Scientist: Our target is a YchJ-like middle NTF2-like domain-containing protein from the PVC group, and the design is a 79-residue minibinder.

Target: MHQKCLCHSNKPYEDCCKPFHLETQYPDPVQLMRSRFSAYALGLVNYIIETTHKEHPDFKKDLDVWKEEIEFFCEATEFVNLKIMEKEIFQTQANVTFIAYLKQDGNSIKLFEKSLFLKENERWLYHSGQVELLK

Starting design: SKEEDERIKAEIVRRQMGALSSNEAMEAIVDEYMARGHAGVAMRALLAIVASGEVEDPDTKRELIKLGKKALKQARADQ

In silico complex, binder last:
């Protein structure tokens, strides 16, 4: 039985995001984006924290509060679909542009984001994003 | 549209809570919305406030998250 990955790649979870969630492999920028999306859908709070770049403002937060904040977002949100629009990958930084389709209390949200990823010590990390809510 | 109306309601609640200076006042507003069958609106407003980064005090943020989870649970029960 192969359950499709919640990142909406149409691949089985075992062949898509699971190796990244288990940290047996490190993702490239697009795989990192997808694996963070599926991590939110699965409530894998530690994965979100561990894949966030230390320059992100969230690293200044109390760790327990940050975990609770991510947990609340995961619990309140349905992760309906994900579409990658554009990617631009360089040696130590990358941009991935996507639309995330979310629902909160039955209300549909289209989140357009251009995300910046930085490579440190051979590992890609989420740095920041410019977010726009679409109609 | 229905979704646009719900977004406006959540923004109104967010502004009301932003104008308040105490956790007791915020809790009272949330409890009032829940009692009136609008727990989902309160939940979405609290989620937005927490995500905004405007509340830096960790104890205050913990209380807002606790209220948000309470509102979420009530919203699901209301459905």
């Amino acid at each position: 039985m192969h359950q499709k990955c919640l990142c909406h790649s149409n691949k089985p979870y075992e062949d898509c995001c699971k190796p990244f969630h288990l940290e047996t492999q490190y993702p490239d920028p697009v795989q990192l984006m997808r694996s963070r999306f599926s991590a939110y859908a699965l409530g894998l709070v530690n994965y979100i924290i561990e894949t966030t770049h230390k320059e992100h403002p969230d690293f200044k937060k109390d760790l327990d509060v940050w975990k609770e904040e991510i947990e609340f977002f995961c619990e309140a949100t349905e992760f309906v679909n994900l579409k990658i629009m554009e990617k631009e990958i360089f040696q130590t930084q990358a941009n991935v542009t996507f639309i995330a389709y979310l629902k909160q209390d039955g209300n549909s949200i289209k989140l357009f984001e251009k995300s910046l990823f930085l490579k440190e010590n051979e590992r890609w990390l989420y740095h920041s994003g410019q977010v726009e809510l679409l109609k | 549209s229905k979704e646009e109306d719900e977004r406006i309601k959540a923004e109104i609640v967010r502004r009301q809570m932003g104008a308040l200076s105490s956790n007791e006042a915020m809790e009272a507003i949330v409890d009032e919305y829940m009692a009136r069958g609008h727990a989902g609106v309160a939940m979405r407003a609290l989620l937005a406030i927490v995500a905004s980064g405007e509340v830096e005090d960790p104890d205050t943020k913990r209380e807002l998250i606790k209220l948000g989870k309470k509102a979420l649970k009530q919203a699901r029960a209301d459905q």

How does it sit?

Colleague: All structures and outcomes here are unverified computer predictions, not measurements. The binder's third and fourth helices lie against a helical stretch of the target. Binder M43, L47, I65 and L72 cover the target's F72, F73 and A76 and their neighbors, while binder K61 and K69 form salt bridges with target E69 and E71. The binder's first helix reaches target N107 and S108.

Scientist: Take V41->A with R62->E. Binder V41 grazes target D105, and R62 rests on target V65 and E68.

Colleague: This mutant ranks worse than the parent sequence. A41 still grazes D105, but the new glutamate sits near target E68, and binder E3 loses target S108. Repulsion between the acids is a plausible cause, though the swaps aren't separated.

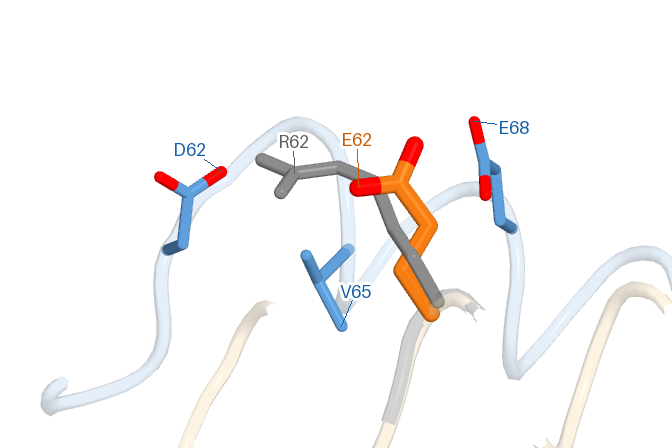
R62->E beside target D62, V65 and E68, with the old side chain gray, the new one orange and target residues blue. Each close-up shows one of several predicted models, with close polar atoms joined by dashes; the discussion ignores those that don't recur across predictions.

Scientist: What about E3->N and K61->R? Binder E3 hydrogen-bonds to target S108; binder K61 touches target V65 and pairs with E69, close to the target's own K61.

Colleague: They are predicted to be neutral, so the parent sequence stays. N3 keeps the bond to the S108 backbone, and arginine, also long and positive, reproduces the lysine's contacts.

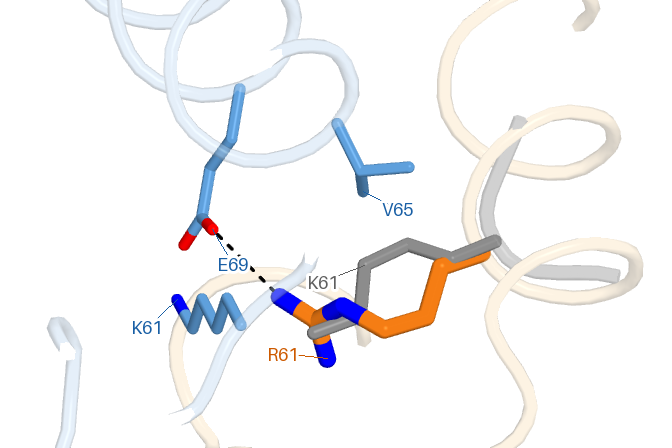
K61->R with target K61, V65 and E69.

Scientist: Next, I65->F and G68->A. Binder I65 lies against target E68, E69 and F72, and G68 only brushes F72.

Colleague: That mutant scores far below the parent sequence. The binder shifts: both new side chains touch target F72, but contact with target E68 at position 65 is lost, as is E3's hold on S108. The added bulk may not fit between the helices.

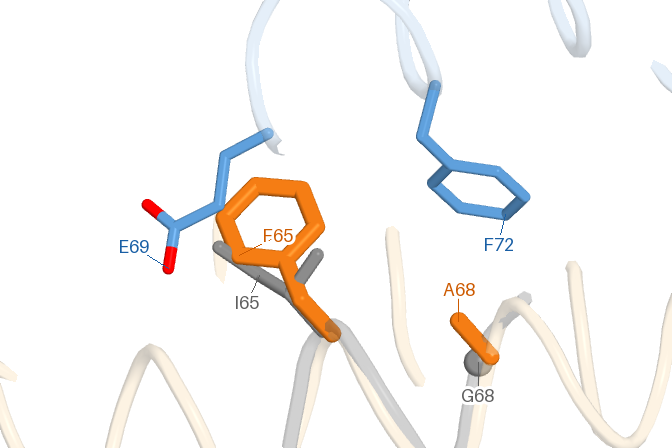
I65->F and G68->A with target E69 and F72, the old binder overlaid on the new pose.

Scientist: And E6->R with I65->V? Binder E6 leans on target N107, and I65 spans target E68, E69 and F72.

Colleague: It is a poorer predicted binder. R6 finds no steady partner, while valine reaches the same residues as isoleucine. Either the lost N107 contact or looser packing by the smaller side chain could be responsible.

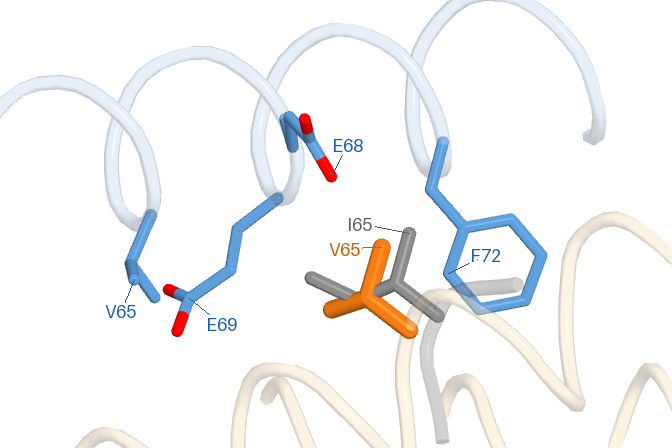
I65->V with target V65, E68, E69 and F72.

Scientist: Suppose I65->V comes with L47->I instead. Binder L47 touches target F72, F73 and Q104.

Colleague: The pair is predicted to be strongly deleterious. I47 trades target F73 for A76, the valine now misses F72, and binder K61 loses its salt bridge. Isoleucine branches closer to the backbone than leucine, so shape probably matters here as well as hydrophobicity.

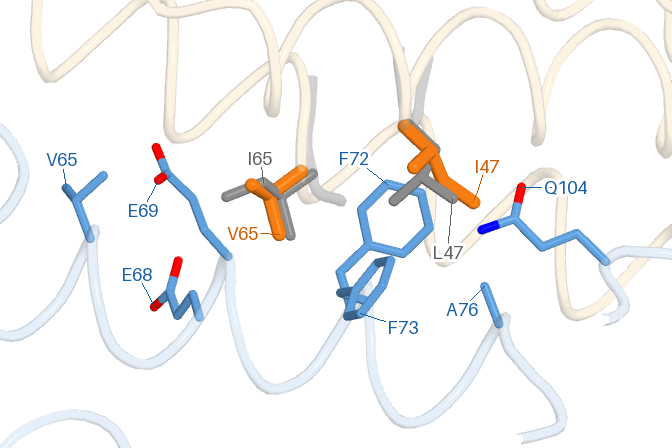
L47->I and I65->V with target E68, E69, F72, F73, A76 and Q104.

Scientist: How about E3->D and E4->R? Binder E3 bonds to target S108, and E4 skims target K135.

Colleague: The ranking is essentially unchanged. D3 only brushes target G106, N107 and S108, and R4 has no steady contact. That suggests the S108 hydrogen bonds are dispensable.

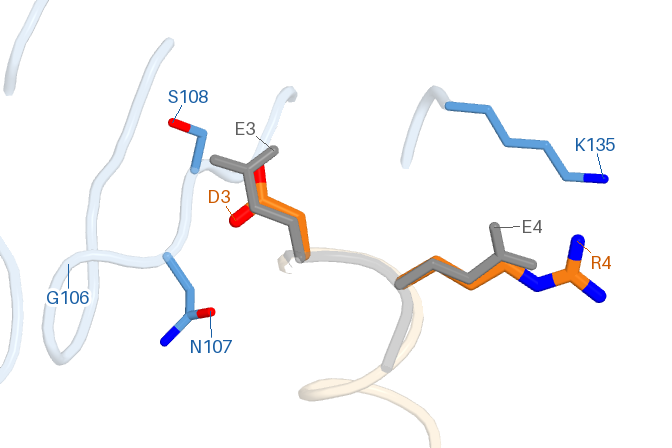
E3->D and E4->R with target G106, N107, S108 and K135.

Scientist: Now R7->I and L72->E. Binder R7 has no lasting contact, whereas L72 sits on target E75 and A76.

Colleague: This one ranks far worse. I7 makes no steady contact either, and binder E3 loses S108. The glutamate keeps leucine's neighbors but brings negative charge next to target E75, which likely costs more than the other swap.

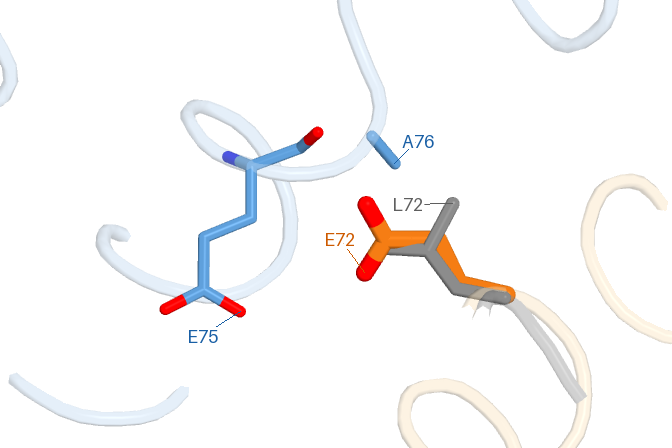
L72->E with target E75 and A76.

Scientist: What of P58->I with G68->A? Binder P58 lightly touches target D62 and V65, as G68 does target F72.

Colleague: It scores below the parent sequence. Both replacements pack against those residues, yet E3 again loses S108. Extra contact isn't automatically useful: the alanine may crowd F72, or the proline may help start its helix.

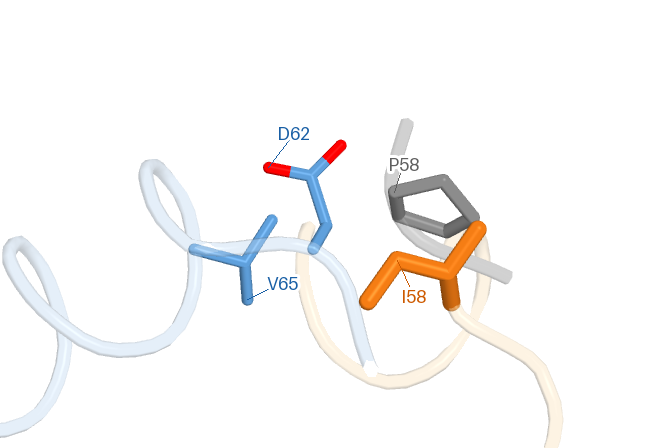
P58->I with target D62 and V65.

Scientist: Then V41->A with R76->Y? Binder V41 is at the edge of target D105, and R76 hydrogen-bonds to the backbone of target E75.

Colleague: The prediction is far worse, with no reliable placement of the binder, so new contacts can't be read. V41->A retained a pose alongside R62->E, which casts suspicion on losing the arginine's bond, without proving it.

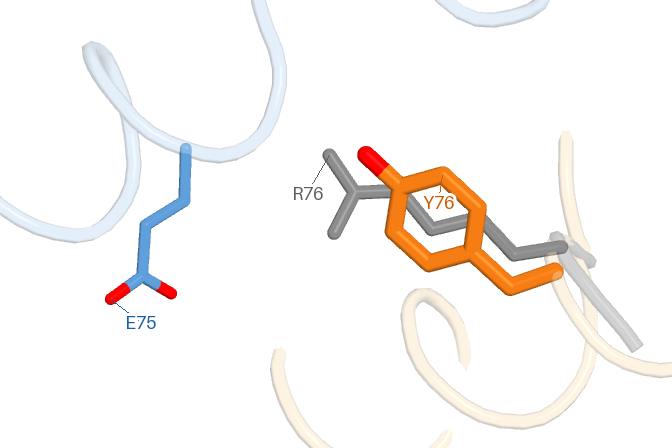
R76->Y near target E75, with the mutant overlaid on the parent sequence's pose.

Scientist: Consider A28->R and A51->L. Neither binder alanine has a steady target contact.

Colleague: This mutant is a better predicted binder and becomes the parent sequence. L51 reaches target F73, while R28 remains without a partner and E3's hydrogen bonds to S108 disappear. Covering more of the aromatic patch with leucine is the likeliest explanation, although neither swap appears alone.

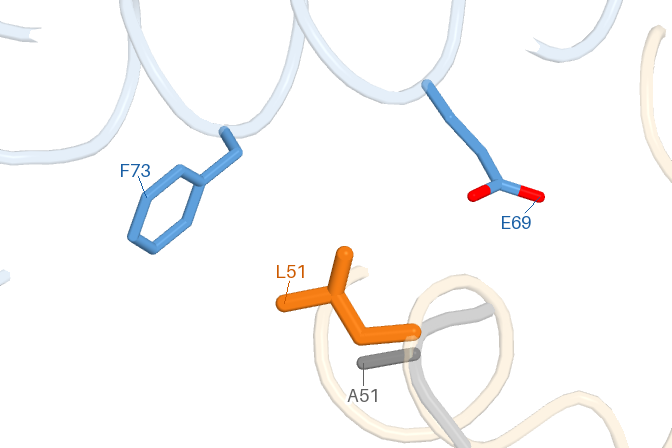
A51->L with target E69 and F73.

Scientist: What about Q16->I and N23->D? Those binder residues don't steadily touch the target either.

Colleague: They are predicted to be beneficial, and both join the parent sequence. Neither new residue engages the target, and binder E6 lets go of target N107. The contacts don't explain the gain; an effect on the binder's own fold is conceivable.

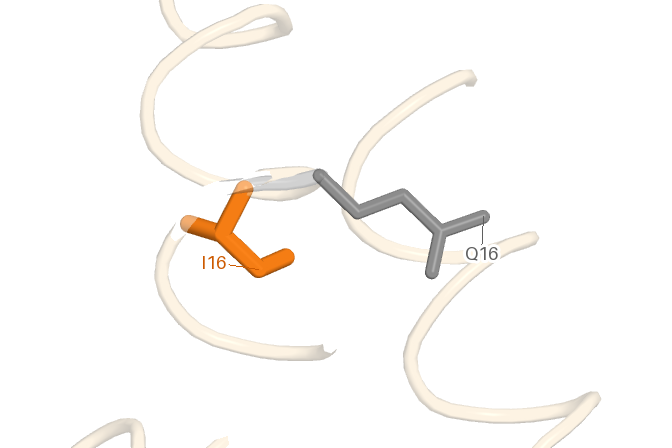
Q16->I with the old binder overlaid on the new pose and no target residue near enough to draw.

Scientist: Take V41->A with I65->D. Binder V41 still skirts target D105, and I65 lies on target E68, E69 and F72.

Colleague: It ranks worse. A41 changes little, but the aspartate loses F72 and sits by both glutamates. Binder K61 loses its salt bridge to target E69, and R62 loses the one it has with E68 in the current parent sequence. An acid seems badly matched to this acidic surface.

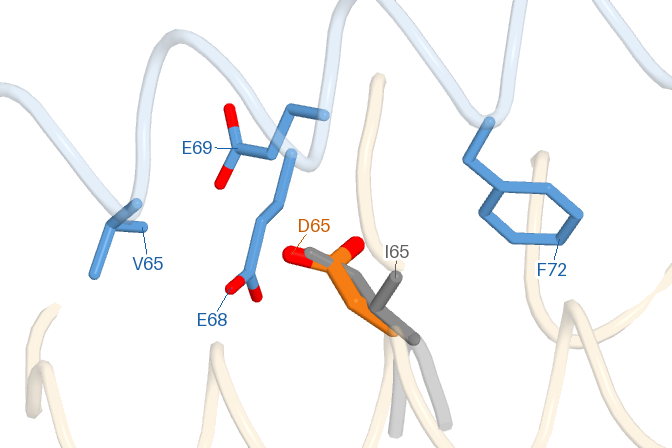
I65->D with target V65, E68, E69 and F72.

Scientist: And V50->R plus L72->V? Binder V50 rests against target E69, and L72 against target E75 and A76.

Colleague: That is a much poorer predicted binder. R50 pairs with E69 but approaches target K61, and the valine adds contact with target F72. Meanwhile binder M43 loses F72 and L51 loses F73. The new salt bridge apparently can't make up for disturbed hydrophobic packing.

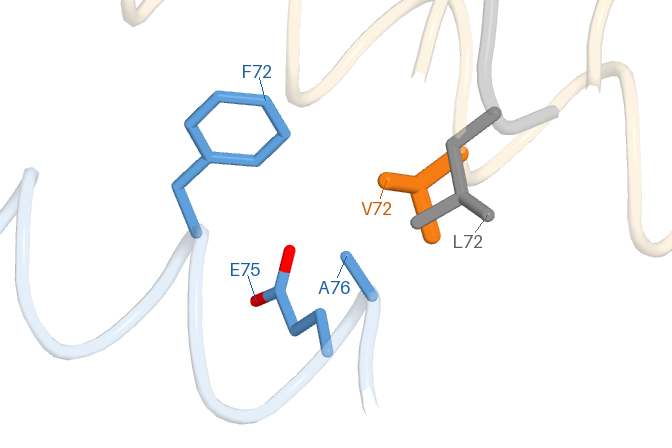
L72->V with target F72, E75 and A76.

Scientist: Next come I65->R and G68->I, where binder I65 meets target E68, E69 and F72, and G68 just reaches F72.

Colleague: The mutant falls far below the parent sequence, and no trustworthy pose emerges. Arginine might seem suited to the glutamates, but both swaps add bulk beside target F72. Crowding would also fit the two mutants carrying G68->A.

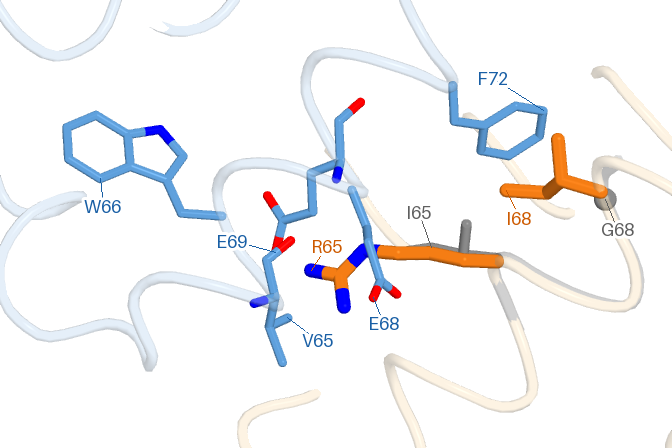
I65->R and G68->I near target V65, W66, E68, E69 and F72, with the mutant overlaid on the parent sequence's pose.

Scientist: How do L47->V and L72->Y fare? Binder L47 covers target F72 and F73, and L72 covers target E75 and A76.

Colleague: They are predicted to be highly deleterious. V47 misses F73, as isoleucine did, and the tyrosine misses A76. Binder K69's salt bridge and R76's backbone bond also go. Leucine's reach and shape appear to suit both sites.

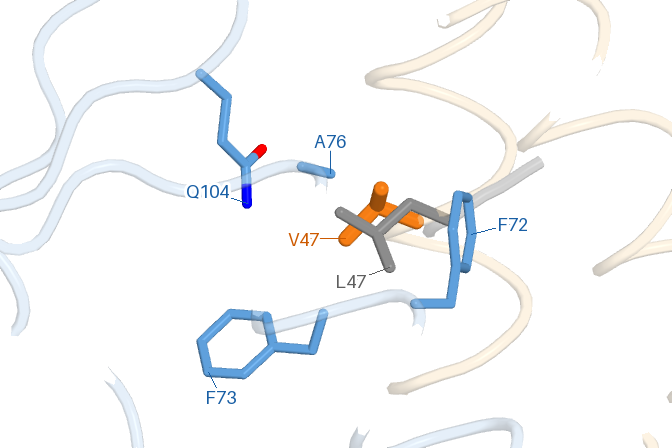
L47->V with target F72, F73, A76 and Q104.

Scientist: What about R14->E and Q79->R? In this parent sequence, neither binder residue holds a steady contact.

Colleague: The mutant scores about level with it and isn't kept. E14 has no partner, while R79 forms a salt bridge and a backbone hydrogen bond with target D105. Such bonds from a flexible chain end may be worth little.

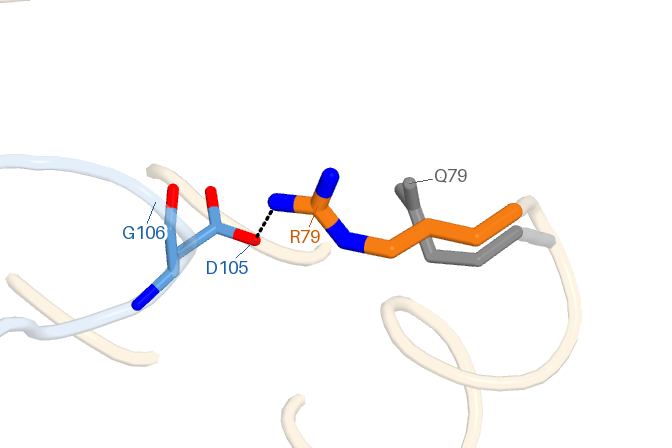
Q79->R with target D105 and G106.

Scientist: Now M43->F and R62->L. Binder M43 lies on target F72 and A76; R62 touches target V65 and pairs with E68.

Colleague: This ranks worse. F43 keeps its neighbors and adds target D105, while L62 keeps the packing without the salt bridge. Binder L47 slips off target F73, and L72 off A76. The rigid ring may displace nearby side chains, and losing positive charge at 62 may hurt, as with R62->E.

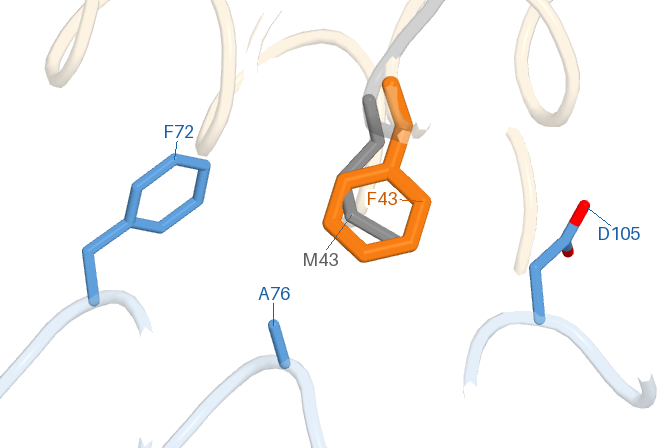
M43->F with target F72, A76 and D105.

Scientist: And K61->Y with L72->F? Binder K61 touches target V65 and pairs with E69, and L72 sits on target E75 and A76.

Colleague: It is a far poorer predicted binder. Y61 hydrogen-bonds to target K61 and E69 in place of the salt bridge, and the phenylalanine keeps leucine's partners. However, binder I65 loses target F72, R62 its salt bridge and R76 its backbone bond. The two rings may unsettle the fourth helix.

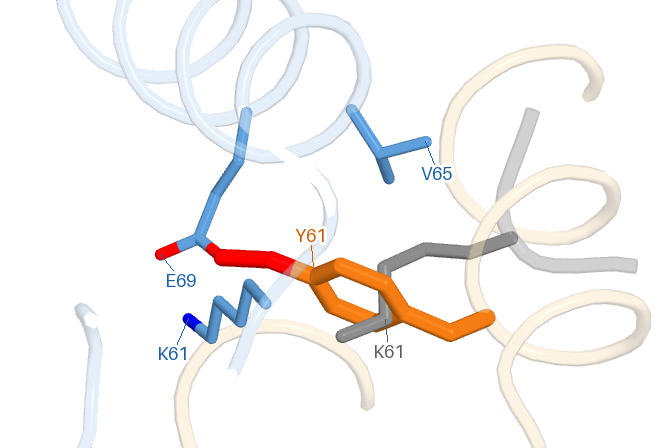
K61->Y with target K61, V65 and E69.

Scientist: Which design comes out best, then?

Colleague: The one carrying Q16->I, N23->D, A28->R and A51->L. It ranks far better than the start, with a confidently predicted interface.

Final design: SKEEDERIKAEIVRRIMGALSSDEAMERIVDEYMARGHAGVAMRALLAIVLSGEVEDPDTKRELIKLGKKALKQARADQ

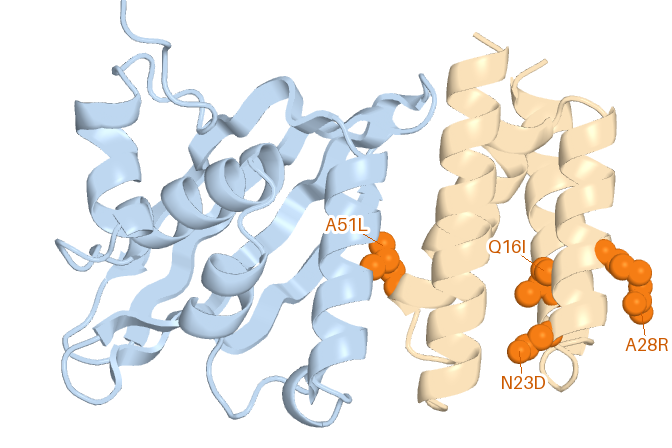
The whole final complex, with the target pale blue, the binder pale orange and side chains differing from the start as orange spheres.

Scientist: So what does this target want from a binder?

Colleague: The predictions favor nonpolar side chains fitted around target F72, F73 and A76: methionine at binder position 43, leucine at 47, 51 and 72, and isoleucine at 65, with valine at 50 alongside and glycine leaving room at 68. Around that core they favor positive residues facing the target's glutamates: lysine or arginine at 61, arginine at 62 and lysine at 69. Binder R76 bonds to the target's E75 backbone, and R44 lies against target Q104, D105 and N107. The first helix's contacts look optional.

They disfavor acids at binder positions 62, 65 and 72, aromatic rings at 43, 65 and 72, valine or isoleucine in place of the leucine at 47, and anything larger at 68. Because the swaps come in pairs, each single preference remains an inference.